# Designing a minibinder against a FAS1-like dehydratase domain

A phenylalanine sits at the end of a strand in the target, a FAS1-like dehydratase domain-containing protein, with helices and loops completing the site around it. Every structure and binding effect described here is predicted by computation, not measured.

Target sequence: MSEWSFNAIIEEKDYVKEGRRMNIQTGDKFSWSRTFTAEDVLRFGELTGDRGIHHVRPDDQGRLMVHGLLTASIGTKIGGDLNYIAREMTSEFIRPVFTGDTVTCEVTIEKVEQKEGYKTVDMRAEYRNQHGKVVMYGSSSGIIKE

Starting binder, 79 residues: SFSDEELREFARSDLDAFASFFKSAFGDEDGPVIAEMEPGPDSVKLTARPKEPDEPPPPPLSLSKEELEWFRRTFYGDN

Predicted starting complex, target first:
């Protein structure tokens, strides 16, 4: 029963409502999933300026490669919902993600330390595709202002 | 399949986008961002952070032929 409840009530798009502060504790987990389309990839390329050929020219199977940062945006969406400000971000890319793939990111809060007027927060993230294979690991250190 | 030249372009483009994304997305103050790419035996690690004031600019990204072949196998091969 216990601390697992956070993962059960959460994890949907409703865990952060109207930008209200959340009480964050070490061990908290948040997850979010996204299925990437060719339109997503092309729009992200326009937004970021990264229109490398593999993001605009389909492979032999008609797929575009999804930008590593577009995949990472699942985790940064979770951080954004928590009003998190990163001071360092590391992404470790393990396997490519292609259009049509569904990626689930699970963020674990590793450390929370209360300071005067802000909290320091360390996070890690694990991204898995629809087949259960890890496509990316993430980690970050940063703060949440109060 | 992609040529070595195309793969070098992809890697450089991804690194530039990573730096730009970090600067834009995380709301830190106005300042240059350092991004580094670190190829490994079974992964590629990208790290972004604010540049220190007296830190020299990093050298341009350069990948050896071996690193490019690893990149090709890892991201454009069947996994």
């Amino acid at each position: 029963m216990s601390e697992w409840s956070f993962n059960a009530i959460i994890e949907e798009k409703d865990y952060v409502k109207e930008g209200r502060r959340m009480n964050i504790q070490t061990g908290d987990k948040f997850s979010w999933s996204r299925t990437f389309t060719a339109e997503d990839v092309l729009r992200f390329g326009e937004l970021t300026g990264d229109r490398g050929i593999h993001h605009v020219r389909p492979d032999d199977q008609g797929r575009l490669m999804v930008h590593g940062l577009l995949t990472a945006s699942i985790g940064t969406k979770i951080g954004g919902d928590l009003n998190y400000i990163a001071r360092e971000m590391t992404s470790e890319f393990i396997r490519p993600v292609f259009t049509g793939d569904t990626v689930t990111c699970e963020v674990t809060i590793e450390k929370v330390e209360q300071k005067e007027g802000y909290k320091t927060v360390d996070m890690r993230a694990e991204y898995r595709n629809q087949h259960g294979k890890v496509v990316m690991y993430g980690s970050s250190s940063g703060i949440i202002k109060e | 399949s992609f040529s070595d030249e195309e793969l070098r372009e992809f890697a450089r483009s991804d690194l530039d986008a990573f730096a730009s994304f970090f600067k834009s997305a995380f709301g830190d103050e106005d300042g240059p961002v350092i991004a580094e790419m670190e190829p490994g035996p079974d992964s590629v690690k990208l790290t972004a952070r604010p540049k220190e004031p007296d830190e020299p600019p990093p050298p341009p990204l350069s990948l050896s032929k071996e690193e490019l072949e690893w990149f090709r196998r890892t991201f454009y091969g069947d996994n």

Each variant is compared with its parent, the best design up to that point.

## The binder's helix 1 and strand 2

What happens with F10L in helix 1 and L46Q in strand 2? The variant is predicted to bind worse and is dropped. Neither it nor the starting design has a reliable placement on the target, so contacts cannot explain the difference.

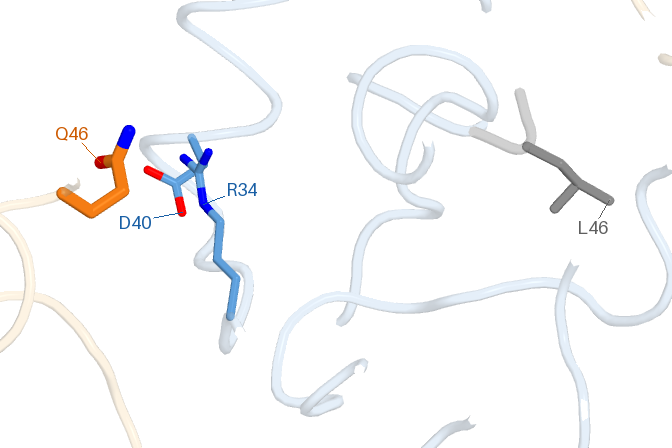
L46Q near target R34 and D40, with the old binder overlaid on the new pose, the old side chain gray, the new one orange and target residues blue. Each close-up shows one of several predicted models, with close polar atoms joined by dashes; the discussion ignores those that don't recur across predictions.

How do S13N in helix 1 and R49D in strand 2 fare? The predicted effect is negative, and the parent stays. Position 49 reverses its charge, but with the pose still uncertain, no interaction can be blamed.

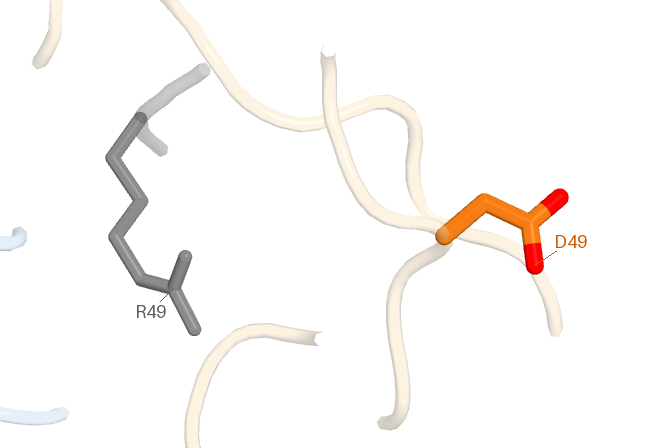
R49D, with the old binder overlaid on the new pose and no target residue near enough to draw.

What about A17D in helix 1 with N79D in a loop? Predicted binding is essentially unchanged, so neither is kept. The two added negative charges leave the binder's placement unresolved.

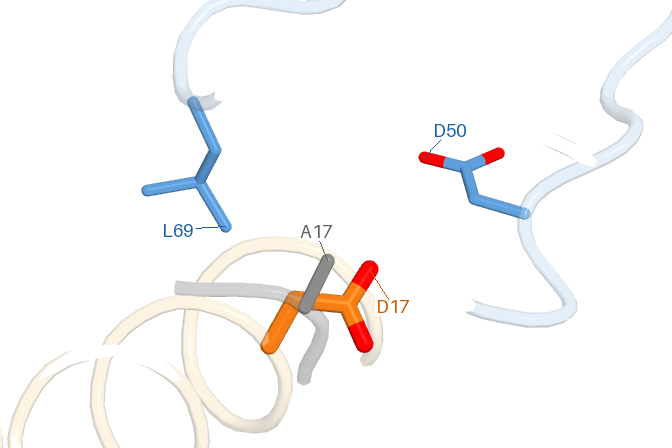
A17D with target D50 and L69.

And A17F with A48P in strand 2? These are predicted to diminish binding and are discarded. Proline lacks the amide hydrogen used in strand pairing, but there is no dependable pose in which to check that explanation.

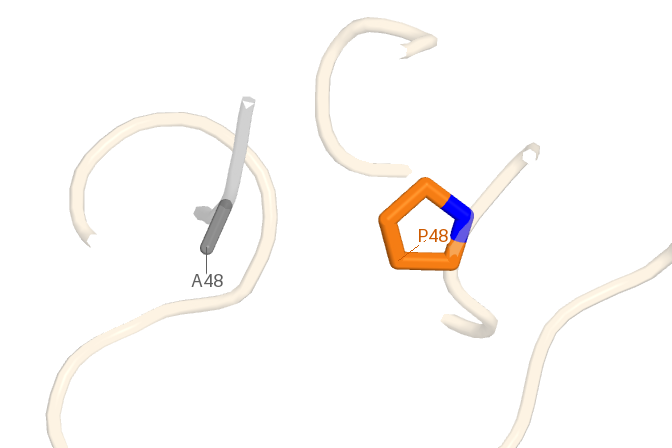
A48P, with the old binder overlaid on the new pose and no target residue close enough to show.

## Helix 2 and the binder's aromatic side chains

What does F75M in helix 2 do alone? It is predicted to boost binding greatly, and this variant becomes the parent. The binder now has a credible pose, with M75 against target F93 and strand 2 paired with the target's strand. Flexible methionine may fit where a rigid ring cannot.

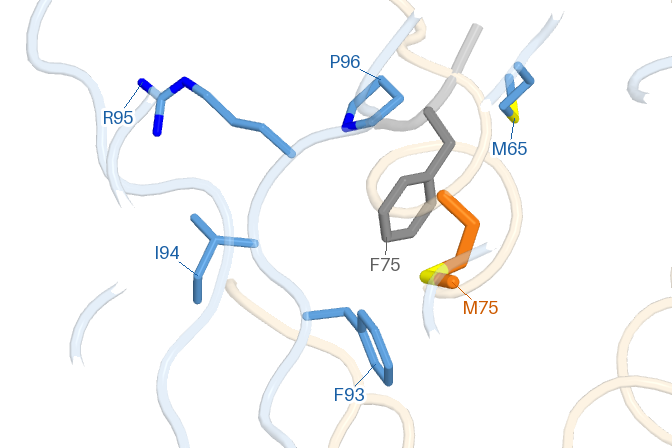
F75M with target M65, F93, I94, R95 and P96.

What follows from F21L and F22V in helix 1? The variant is predicted to bind worse, so both rings stay. Position 21 keeps target L69 but loses T76 and M89, while position 22 keeps M89 but loses R87 and E88. Shrinking both neighbors at once may give up too much buried surface.

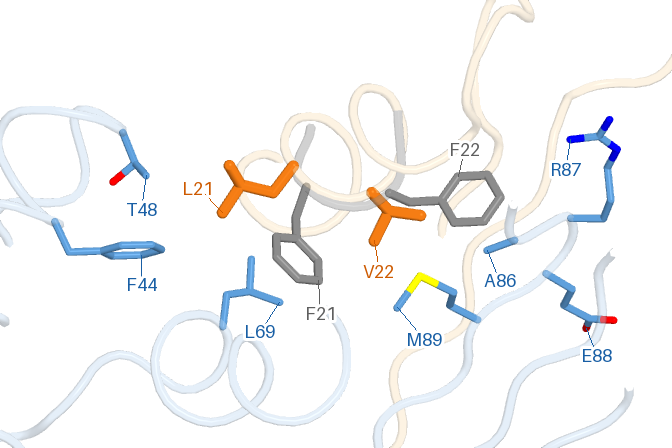
F21L and F22V with target F44, T48, L69 and A86 through M89.

How does the binder respond to A48F in strand 2 and Y76H in helix 2? The predicted effect is strongly negative, and the pair is rejected. In the parent, A48 forms a backbone hydrogen bond with target M89, and Y76 hydrogen-bonds to target H54 while resting against H54 and M65. The variant has no trustworthy pose, and either substitution could be responsible.

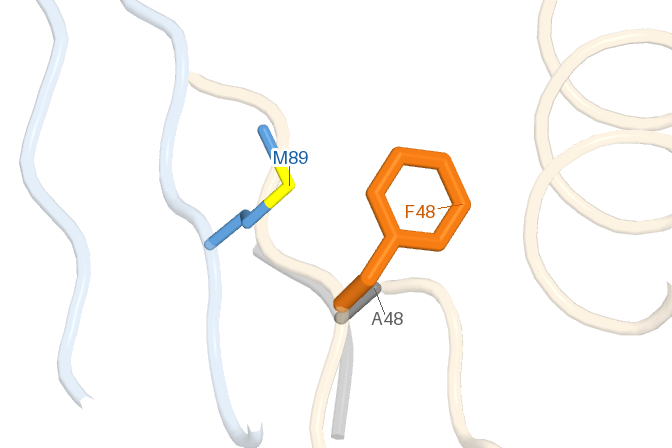
A48F with target M89.

What about M75I and Y76K, side by side in helix 2? They are predicted to diminish binding sharply and are not kept. The pose that put M75 on target F93 and Y76 on H54 and M65 becomes uncertain. Branched isoleucine and charged lysine may be poor stand-ins, though their effects cannot be separated.

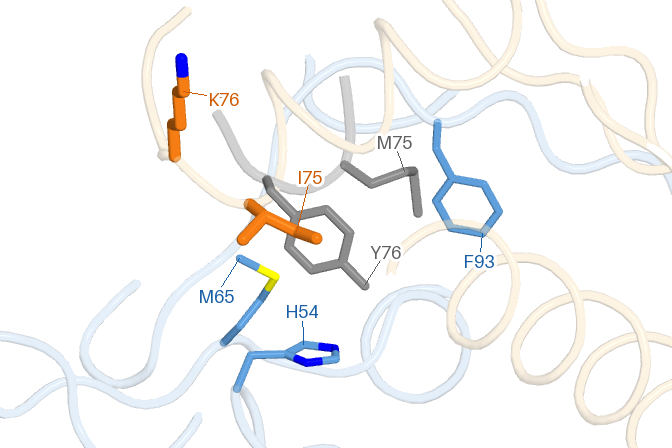
M75I and Y76K overlaid on the earlier design's pose, with target H54, M65 and F93.

What comes of F18H in helix 1 and S43I in strand 2? The variant is predicted to bind worse, and the parent stands. H18 still meets target L69 and M89 but loses S91. I43 touches target E92 and I94 but cannot make serine's hydrogen bond to E92. That loss, or a polar ring among hydrophobic residues, may outweigh a new contact between binder F2 and target H54.

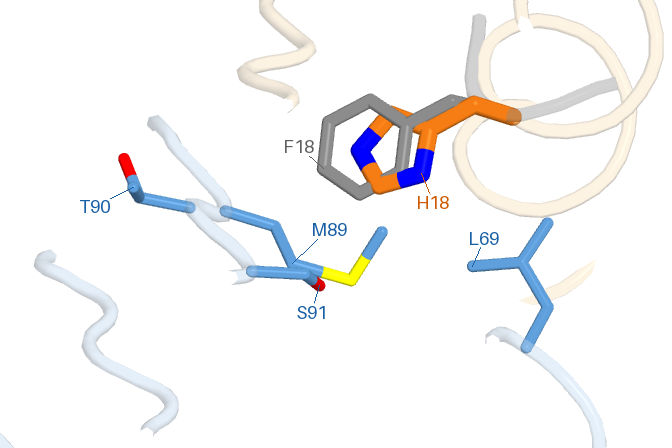
F18H with target L69, M89, T90 and S91.

## The strand pairing and its surroundings

How do S13K in helix 1 and T74V in helix 2 fare? The predicted effect is positive, and both carry forward. Position 13 has no consistent target contact before or after. Position 74 loses target F93 but keeps I94, which may prefer valine's methyl to threonine's hydroxyl. Binder F2 also gains target H54, and F18 gains T90.

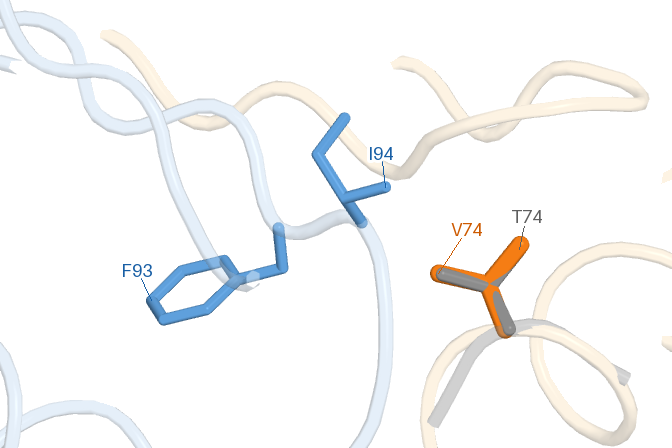
T74V with target F93 and I94.

What happens with V44W in strand 2 and V74D? Binding is predicted to be much worse, so both are dropped. W44 preserves the backbone hydrogen bond to target F93, but D74 leaves I94, plausibly because a charge suits that hydrophobic partner poorly. Elsewhere, binder F26 shifts from target R87 to T76 and M89, F18 loses T90, and D28 loses its salt bridge with target K145.

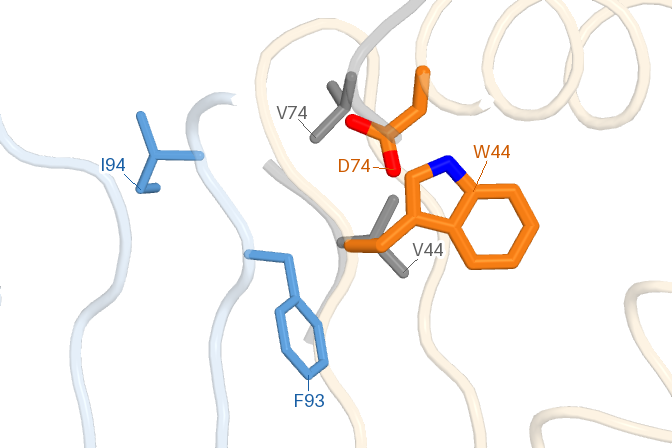
V44W and V74D with target F93 and I94.

And F26A in helix 1 with G77E in a loop? The pair is predicted to boost binding and enters the parent. F26 lay against target A86 and R87, whereas A26 only grazes I85 and A86. Position 77 still just brushes target P96. Binder A25 gains a backbone hydrogen bond with target A86, perhaps because removing the ring allows a closer approach. Binder D78 gains a salt bridge with target R63 and contact with F98, while the D28 bridge to K145 disappears.

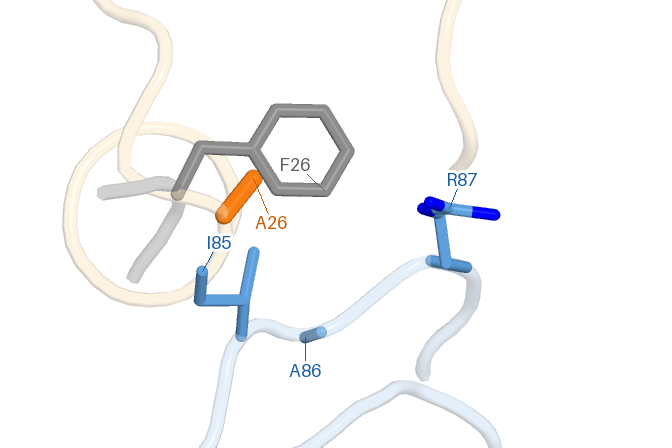
F26A with target I85, A86 and R87.

What do V44I and L46S in strand 2 do alongside V74R? The predicted effect is severely negative, and none is kept. In the parent, the backbones of V44 and L46 bond to target F93 and S91, while the L46 and V74 side chains cover F93 and I94. The variant has no reliable pose, possibly because polar residues replace two hydrophobic contacts.

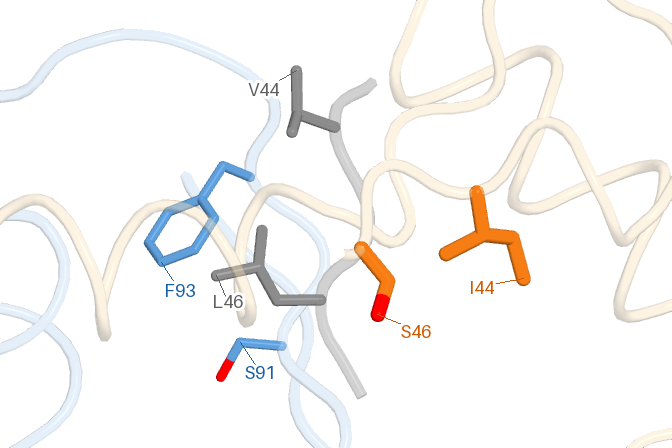
L46S and V44I overlaid on the earlier design's pose, with target S91 and F93.

What about D14R in helix 1, D42E in a loop and L46D? The variant is predicted to bind far worse and is discarded. D14R removes a like charge near target D50, and D42 only skimmed target F93 and I94, yet the pose becomes uncertain. Putting a charge where L46 met F93 is a plausible cause, though it is not isolated.

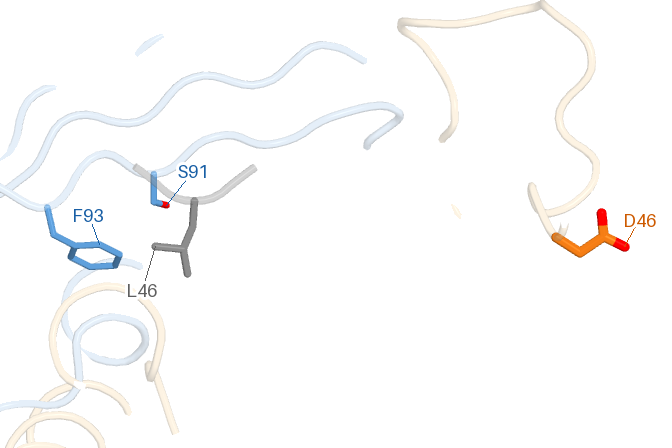
L46D overlaid on the earlier design's pose, with target S91 and F93.

## The face of helix 1

What results from F10M and F22A? The predicted effect is neutral, and the parent is retained. M10 scarcely reaches target H54, where F10 made firm contact, and A22 keeps only M89 from the target's A86 to M89 stretch. These lost contacts do not explain the unchanged outcome.

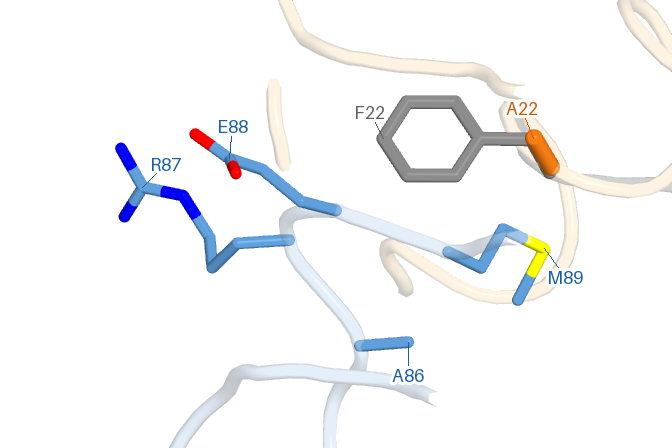
F22A with target A86, R87, E88 and M89.

How about K13F with F21V? Predicted binding stays about level, so neither carries forward. F13 reaches target D50, where lysine had no lasting contact. V21 keeps target M89 but gives up L69 and T76, and binder K45 loses target E92. Gains and losses may cancel, or may each matter little.

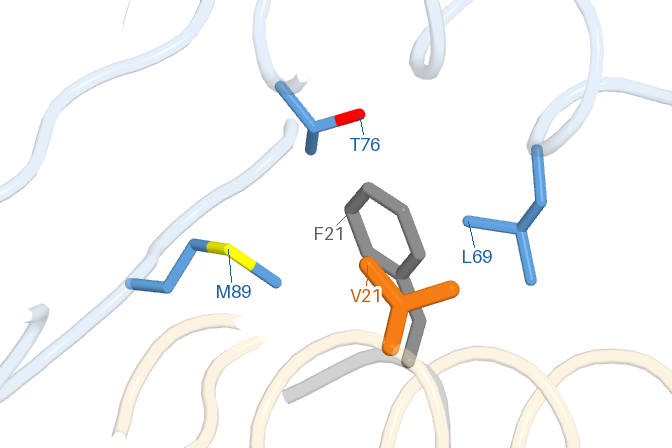
F21V with target L69, T76 and M89.

What do D14L and A17G in helix 1 do with D78E in a loop? Together they are predicted to boost binding, and all are kept. L14 replaces an acid near target D50 with hydrophobic contact on L69 and F93, the likeliest benefit, though it is not tested alone. G17 largely withdraws from L69, and E78 preserves the R63 salt bridge and F98 contact. Binder F18 gains target L69, F21 gains S73, and N79 hydrogen-bonds to R95, while K45 loses E92.

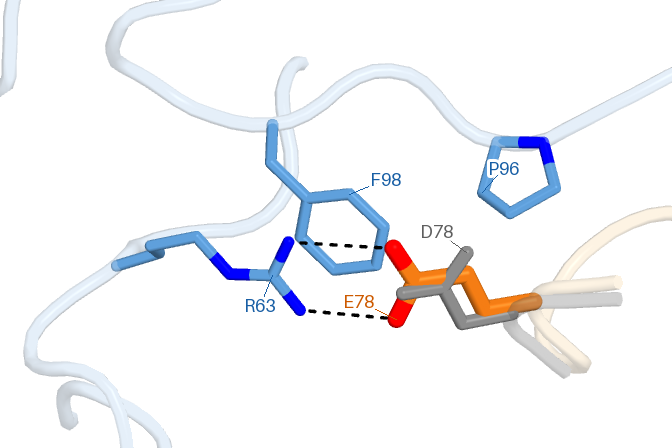
D78E with target R63, P96 and F98.

## What the target wants

The best design combines F75M, S13K, T74V, F26A, G77E, D14L, A17G and D78E. It has a confidently modelled interface and is predicted to bind far better than the start.

Final sequence: SFSDEELREFARKLLDGFASFFKSAAGDEDGPVIAEMEPGPDSVKLTARPKEPDEPPPPPLSLSKEELEWFRRVMYEEN

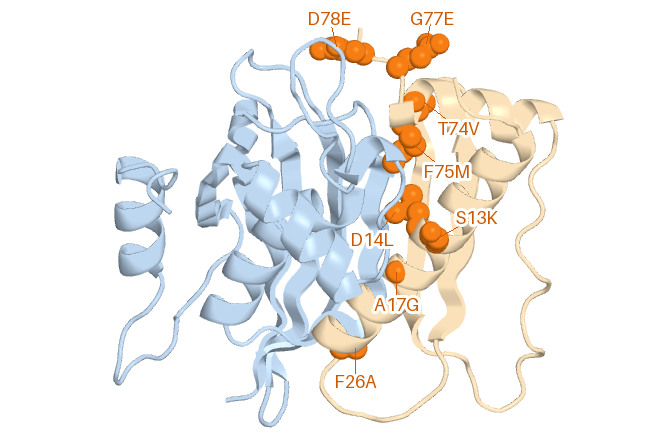
The final complex, with the target pale blue, the binder pale orange and side chains that differ from the start as orange spheres.

The predictions favor a paired strand surrounded by hydrophobic side chains. Binder V44, L46 and A48 make backbone hydrogen bonds with target F93, S91 and M89, while the hydroxyl-bearing S43 and T47 bond to E92 and T90. Target F93 is covered by binder L14, L46 and M75, with V74 on neighboring I94. Only methionine at 75 has its benefit shown in isolation.

On helix 1, binder F18, F21 and F22 surround target M89, although 21 and 22 each tolerate a smaller residue in one variant. A small residue at 26 accompanies backbone bonding to target A86. Binder F2, F10 and Y76 gather around target H54, and an acid at 78 pairs with target R63.

The predictions argue against polar or charged residues at binder position 46, charges at 74, replacing Y76, and shrinking 21 and 22 together. Each of these warnings comes from variants with several substitutions, so each remains an inference.